Client: This site on 3-dehydroquinate dehydratase from Liliopsida sets a β-strand, whose backbone needs hydrogen-bond partners, beside a largely nonpolar helix. How does one 63-residue minibinder cover both?

The target sequence is MAGRNNSTLLCVSLVAKTVEEMLIDMGRAKAAGADVVEIRLDNLAAFSPRQDLERLLRDRPLPALVTYRPKWEGGEYEGDDVKRLDALRLAMEMGADYVDVELKVAPEFANSIAGEKPEKFKLIVSSHNYESTPSMEVLGDLVASIQVAGADIVKIVTTAVNITDVARMFQVMVHCQVSC

The starting binder is MKKLKKFKPSKFLIALERILQFDHPLAVAIKDGDTVRVVFYDDDGEILMRVTYDDDNNLDITF

The two are predicted to dock like this:
Amino acid sequence: MAGRNNSTLLCVSLVAKTVEEMLIDMGRAKAAGADVVEIRLDNLAAFSPRQDLERLLRDRPLPALVTYRPKWEGGEYEGDDVKRLDALRLAMEMGADYVDVELKVAPEFANSIAGEKPEKFKLIVSSHNYESTPSMEVLGDLVASIQVAGADIVKIVTTAVNITDVARMFQVMVHCQVSC
Amino acid sequence: MKKLKKFKPSKFLIALERILQFDHPLAVAIKDGDTVRVVFYDDDGEILMRVTYDDDNNLDITF
Repeated sequence: MAGRNNSTLLCVSLVAKTVEEMLIDMGRAKAAGADVVEIRLDNLAAFSPRQDLERLLRDRPLPALVTYRPKWEGGEYEGDDVKRLDALRLAMEMGADYVDVELKVAPEFANSIAGEKPEKFKLIVSSHNYESTPSMEVLGDLVASIQVAGADIVKIVTTAVNITDVARMFQVMVHCQVSC
Repeated sequence: MKKLKKFKPSKFLIALERILQFDHPLAVAIKDGDTVRVVFYDDDGEILMRVTYDDDNNLDITF
């Protein structure tokens, strides 16, 4: 199904400290031409999972990606990982369009939602390397690992330190397209 | 080094040069089915370049 995939979706991350500010920022993101909003739950100063997710998702003006990024993968969440993943599962159950989960915990999460994924829901599995861009071989293995972990969407974030890093990120794109 | 015929620098090459002027730009690669996208961000989170290869084999580049 090729359809409307041509949109080159623009995702805007919402990093506000309160639900009220995030709701305002969703409207600003839409007005600025965003196609998806990423709700970074780890940036909320206080988070009541059921109450706050209901407020964030109910009247969202755009498709919503819910992310609850832990410190060990570059976010702000330091609490119990079981509670973190439970909140992401709840976000899916309450109608989030996407959830982003880190590769390290993705097999566990994907298994926990097996058979319960809504038809329109897509699971993003992500891996972040803020230090560098790995070799082509490592990047290829990373893509494969993410796919095996249950990803509907593969997300890899790296830091480009030199020109060959930039070229390699494009090569991963081309390699994956040809291989698939 | 010669491929087809003489090329003039494209917006793509200009965007690459801009990316290289930034200290450690962040690269985000996304694969969604047959659609592949790479986005480069500056230090402030602004998009420097976005490249998309869609499932109709169309290449789209925005700056």

Consultant: Its first strand pairs with the target backbone from V154 to A160, while its second and third strands lie against target helix residues V166, M169, F170 and M173. Every structure and binding effect here, however plausible, is computed rather than measured.

Client: Beginning with that as the working design, which way does predicted affinity move with V39→I?

Consultant: Nowhere much. Neither side chain at this second-strand position keeps contact with the target, so the extra carbon apparently adds nothing. Valine stays.

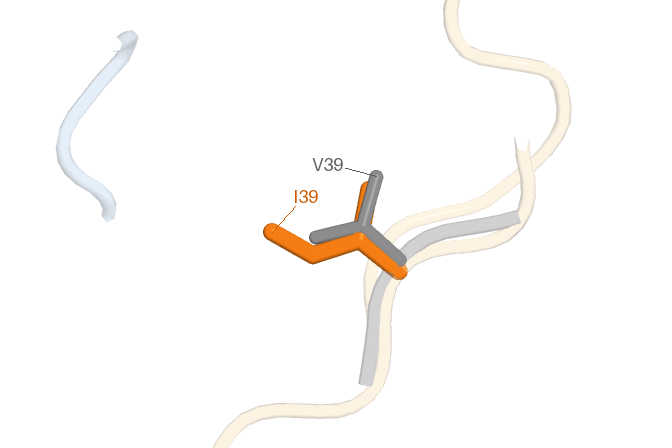
V39→I has no target residue near enough to draw; close-ups show old side chains in gray, new ones in orange and target residues in blue. Dashes in these pictures mark polar contacts in a single prediction; only those that persist from model to model count as bonds in the text.

Client: Would A27→Y + R50→F be expected to bind better or worse?

Consultant: About the same. On the first strand, tyrosine keeps alanine's backbone bond to target T158, adds a hydrogen bond to target T133 and lies against the target's T159, A160 and V166. On the third, phenylalanine gives up arginine's faint contact with target T8 and L10. More contact need not improve a design, and neither substitution is kept.

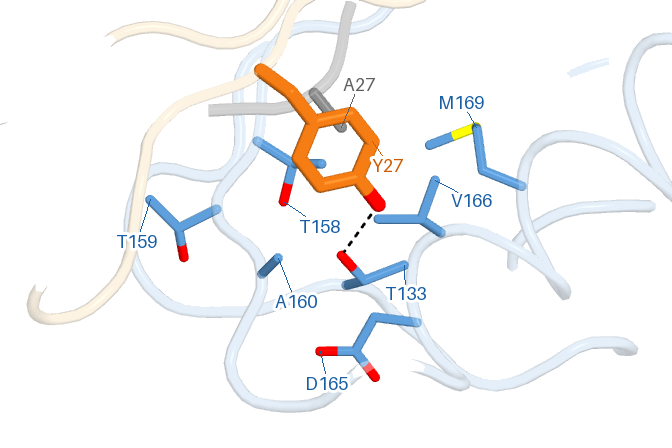
A27→Y is shown with target T133, T158, T159, A160, V166 and M169.

Client: Is predicted binding gained or reduced with L16→Y + V36→T?

Consultant: Reduced, and the variant has no reliable placement. L16, in the binder's helix, grazes target V166, and second-strand V36 rests on target M173 and Q177. Tyrosine may crowd the first spot, or threonine's hydroxyl may be awkward beside methionine.

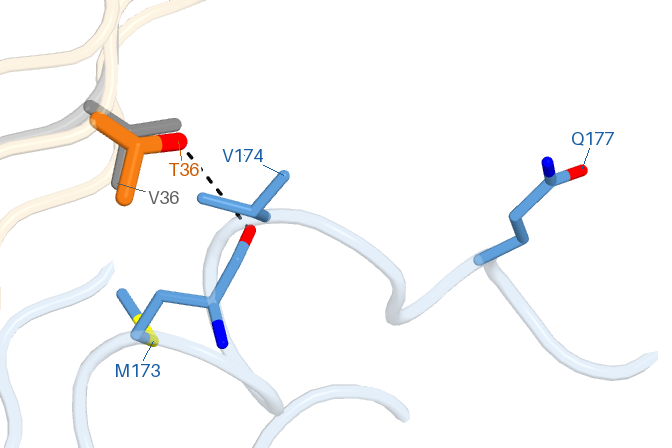
V36→T is shown with target M173, V174 and Q177.

Client: Is it a worse binder after K31→R + V38→S?

Consultant: Yes, it is predicted to bind worse, with its position uncertain. Binder K31 pairs with the backbone of target V154, which arginine could also do. Second-strand V38 covers target M169 and M173, a greasy patch ill suited to a small polar serine. That makes serine the likelier cause, though the two are not separated.

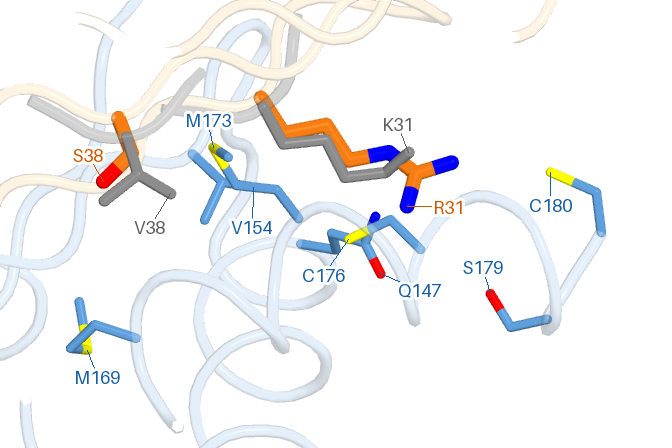
K31→R + V38→S is shown with target V154, M169, M173 and C176.

Client: Assume G33→N + R50→Y were introduced. Is binding predicted to drop?

Consultant: Yes, and no clear binding arrangement emerges. Binder G33 only brushes target D152, and R50 only brushes target T8 and L10, so contacts explain little. The loop at 33 may rely on glycine's backbone freedom.

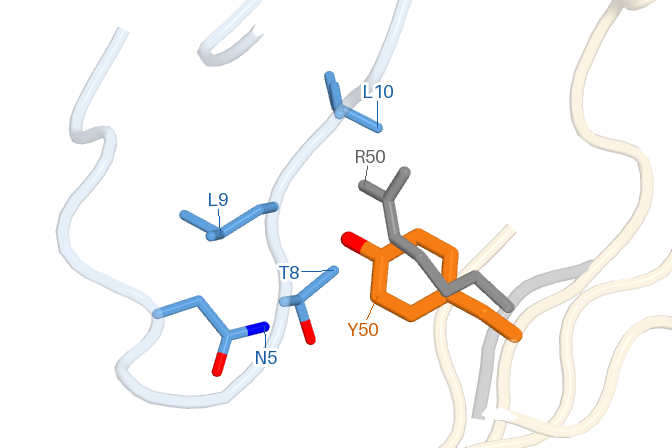
R50→Y is shown with target N5, T8, L9 and L10.

Client: Where does computed affinity go with V38→M?

Consultant: Upward. Valine sits on target M169 and M173, whereas methionine reaches target F170. Its long, flexible, sulfur-bearing chain probably fits well against that ring. Binder K31 also gains a hydrogen bond to the backbone of target M173, though a few contacts elsewhere go. This becomes the working design.

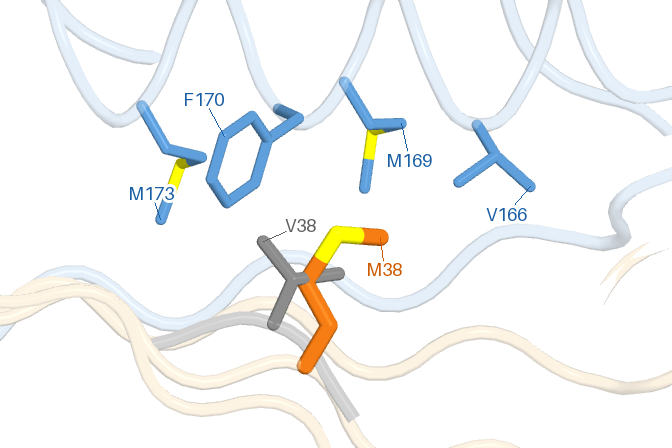
V38→M is shown with target V166, M169, F170 and M173.

Client: Would V28→K bind better or worse than that?

Consultant: Far worse, by prediction, with no dependable pose. First-strand V28 lies against target K155 and V157. Lysine would put a positive charge beside another and remove a branched side chain that favors strand structure, and either could upset the pairing.

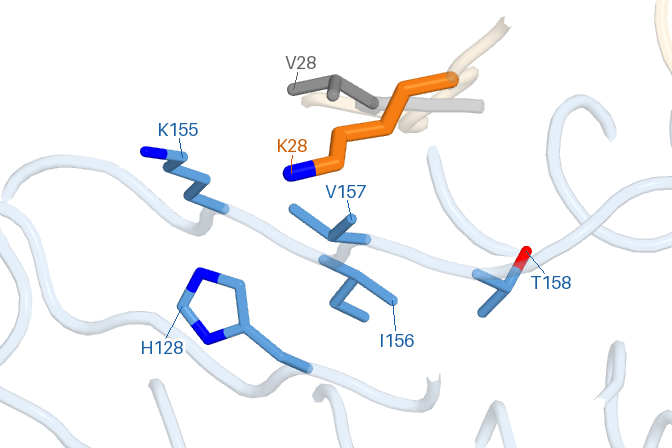
V28→K, laid onto the earlier design's pose, is shown with target H128, K155, I156, V157 and T158.

Client: Does F40→A gain or lose binding?

Consultant: It loses in the model, which cannot place it with confidence. F40, on the binder's second strand, covers target V166. Alanine presumably leaves a gap at that end of the target helix.

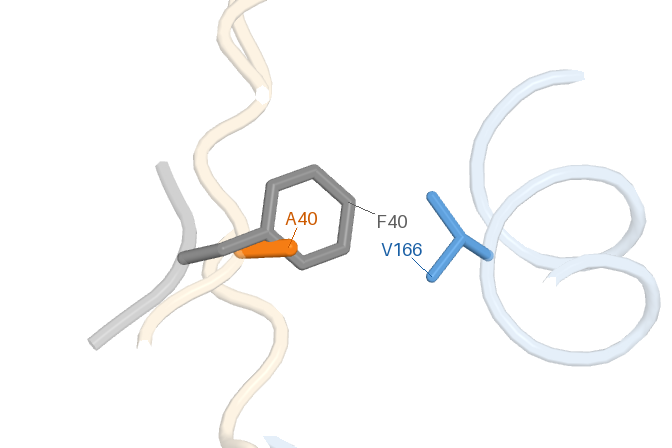
F40→A is shown with target V166.

Client: Does M38→A make a worse binder?

Consultant: Yes, a far worse one is predicted, without a settled pose. A lone methyl group is unlikely to reach target F170 as methionine does. With methionine ahead of valine and alanine well behind, this position seems to reward nonpolar reach.

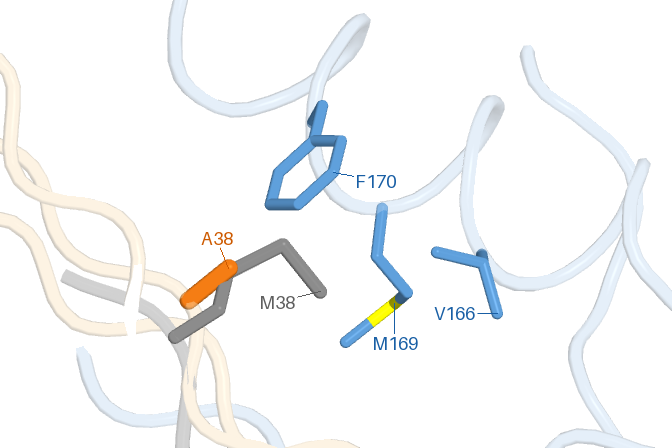
M38→A is shown with target V166, M169 and F170.

Client: Suppose we introduce I47→V. Should binding drop?

Consultant: No, it is predicted to stay level. This binder loop residue only skims target L10, and valine loses even that, so the contact seems dispensable. The working design keeps isoleucine.

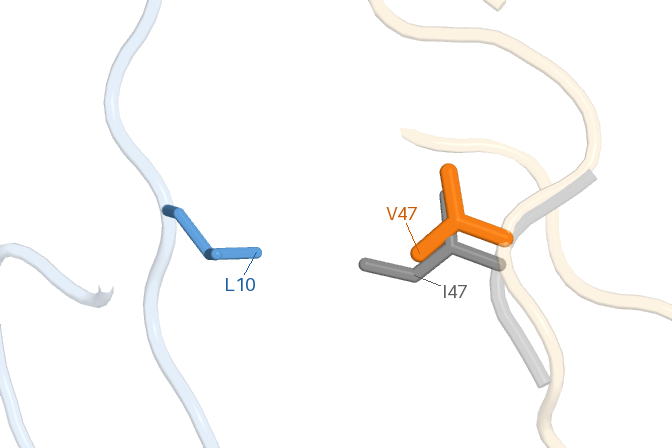
I47→V is shown with target L10.

Client: Which direction does affinity take with V36→L?

Consultant: Downward, in the prediction. Binder V36 now nestles among target F170, M173 and V174, while leucine touches only M173. Binder K31 also loses its bond to the backbone of target M173. Both side chains are nonpolar, so valine's compact shape appears to matter.

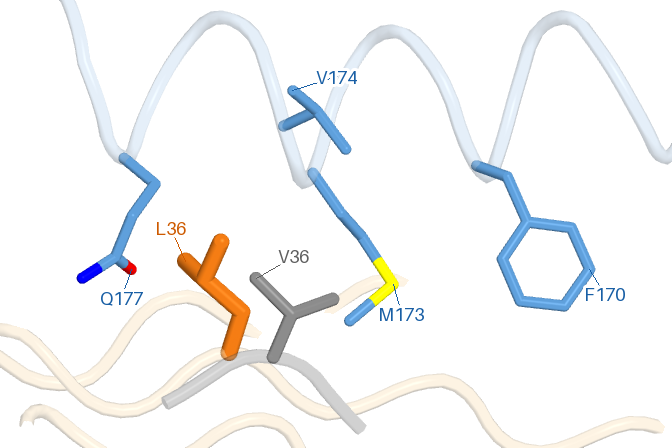
V36→L is shown with target F170, M173, V174 and Q177.

Client: Would H24→K + L26→A fare better or worse?

Consultant: Predicted binding is far worse, and the placement is unreliable. The binder's loop residue H24 touches target V161, and first-strand L26 rests on target Y130 and V157. Stripping away leucine's nonpolar cover is a plausible cause, but the new lysine could contribute.

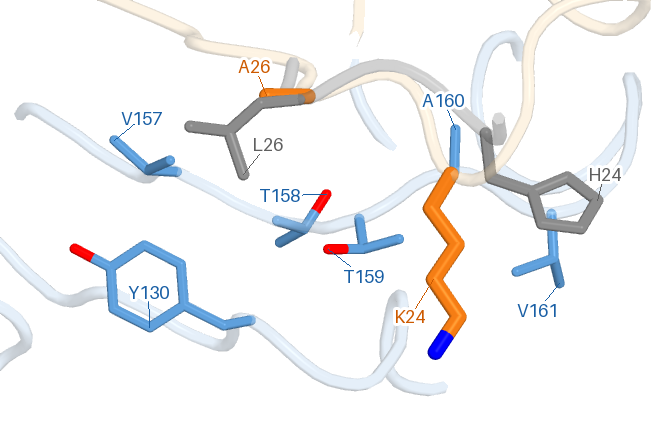
H24→K + L26→A is shown with target Y130, V157, T159 and V161.

Client: Is binding gained or reduced with L20→A + I30→L?

Consultant: Gained, the model says. In the binder's loop, alanine keeps contact with target I163 but releases target A160 and N162. On the first strand, leucine touches target I153 as well as the K155 that isoleucine met. That broader cover may help, though the credit belongs to the pair. Both join the working design.

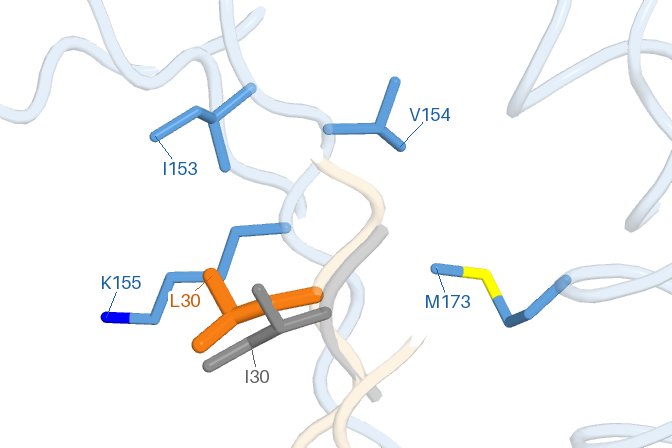
I30→L is shown with target I153, V154, K155 and M173.

Client: Is it a worse binder after P25→I + L30→F?

Consultant: No, it is predicted to bind far better, and both are carried forward. The partners are unchanged, target A160 for binder position 25 and target I153 and K155 for position 30, so contacts alone don't explain it. Isoleucine may suit a strand better than proline, and phenylalanine may cover I153 and the carbon chain of K155 more fully.

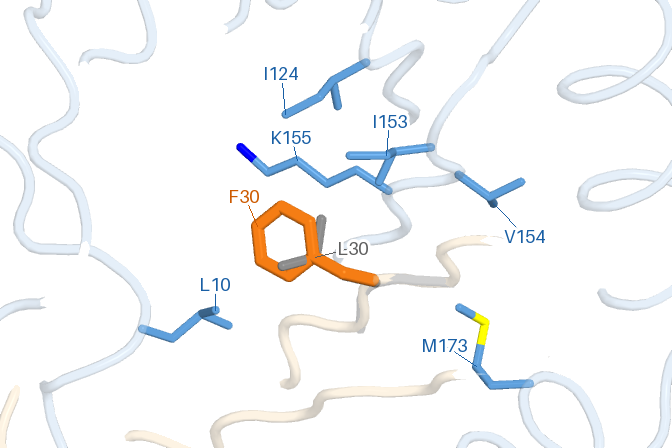
L30→F is shown with target L10, I124, I153 and K155.

Client: Assume F30→L + D60→W. Is a drop predicted?

Consultant: Yes, a large one. Leucine still meets target I153 and K155. Fourth-strand D60 has no lasting target contact, while tryptophan touches and hydrogen-bonds to target S7. The fall despite that addition supports a role for the ring at 30, although tryptophan could itself be harmful.

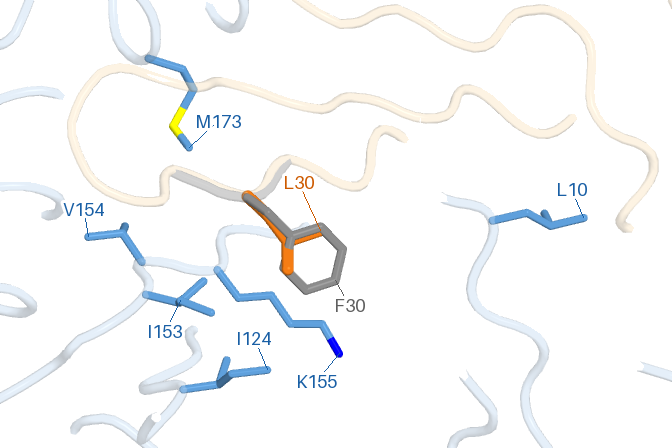
F30→L is shown with target L10, I124, I153 and K155.

Client: How does predicted affinity move with R50→Y + L59→A?

Consultant: Downward. Tyrosine trades arginine's contact with target T8 for a light touch on target L10. On the fourth strand, alanine loses leucine's hold on target F170, and binder F12 leaves that ring too. Uncovering F170 is a reasonable explanation, but R50→Y appears in an earlier weaker variant as well, so it remains suspect.

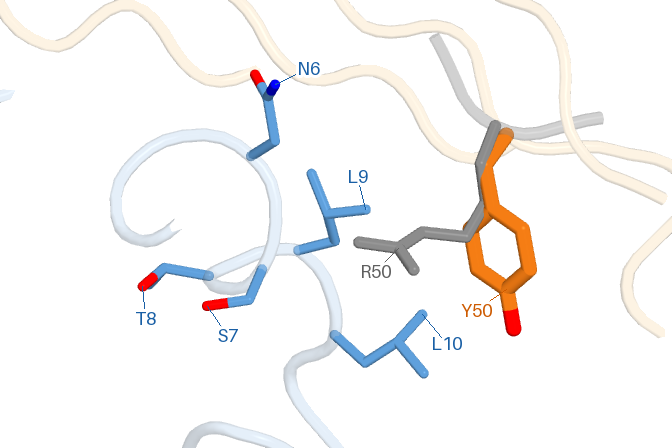
R50→Y is shown with target S7, T8, L9 and L10.

Client: Would R37→Y bind better or worse?

Consultant: Neither; the prediction is about the same. Second-strand R37 has no steady target partner in the working design, and tyrosine finds target L9. That peripheral contact seems worth little, and arginine stays.

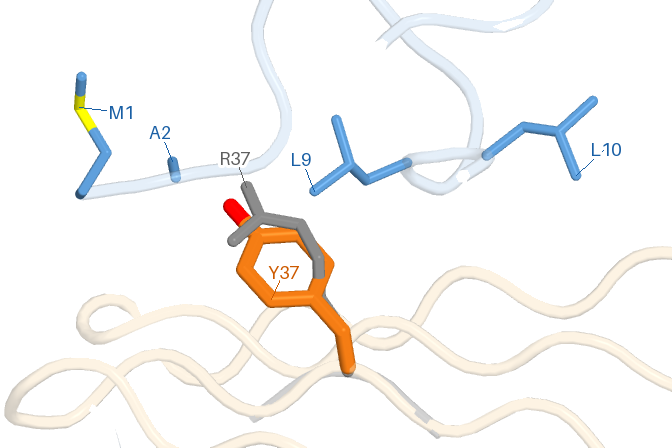
R37→Y is shown with target M1, A2, L9 and L10.

Client: Is binding gained or reduced with Y53→R?

Consultant: Reduced, as computed. Third-strand Y53 lies on target F170 and V174, and arginine retains only V174. The binder's F12 and L16 also lose their contacts with the target helix. An aromatic ring probably suits this nonpolar surface better than a charged chain.

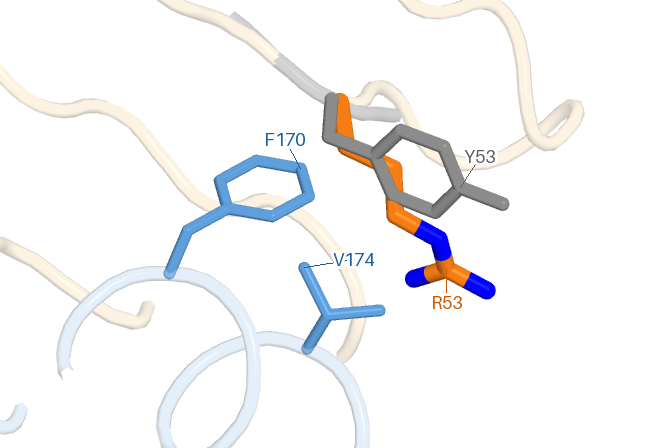
Y53→R is shown with target F170 and V174.

Client: Which design comes out best overall?

Consultant: The one carrying L20→A + P25→I + I30→F + V38→M. It is predicted to bind far better than the start, with a confidently modelled interface.

Its sequence is MKKLKKFKPSKFLIALERIAQFDHILAVAFKDGDTVRMVFYDDDGEILMRVTYDDDNNLDITF

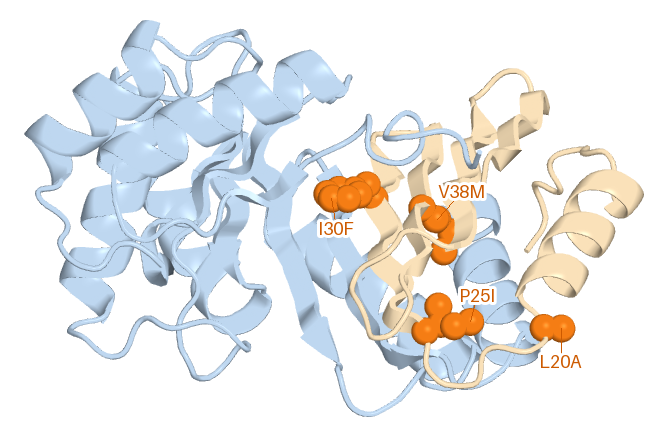
The final complex shows the target in pale blue, the binder in pale orange and the side chains that differ from the start as orange spheres.

Client: So what does this target want from a binder?

Consultant: The predictions favor a strand whose residues 25, 27, 29 and 31 hydrogen-bond to the backbone of target A160, T158, I156 and V154. Between them, they favor nonpolar side chains: binder L26 and V28 over target V157, and F30 over target I153 and K155. Binder D32 ends the strand with a salt bridge to target K122, though no variant tests it.

Against the target helix, they favor a compact valine at binder position 36, a long methionine at 38 and aromatic rings at 40 and 53. The target's F170 is central, surrounded by binder F12, M38, V51, Y53 and L59. The small alanine at 20 and the isoleucine at 25 are supported only as members of pairs.

The predictions argue against charge at binder positions 28 and 53, alanine at 38 or 40, and leucine at 36. They show no reward for added contacts with the target's N-terminal stretch, so coverage of its strand and helix comes first.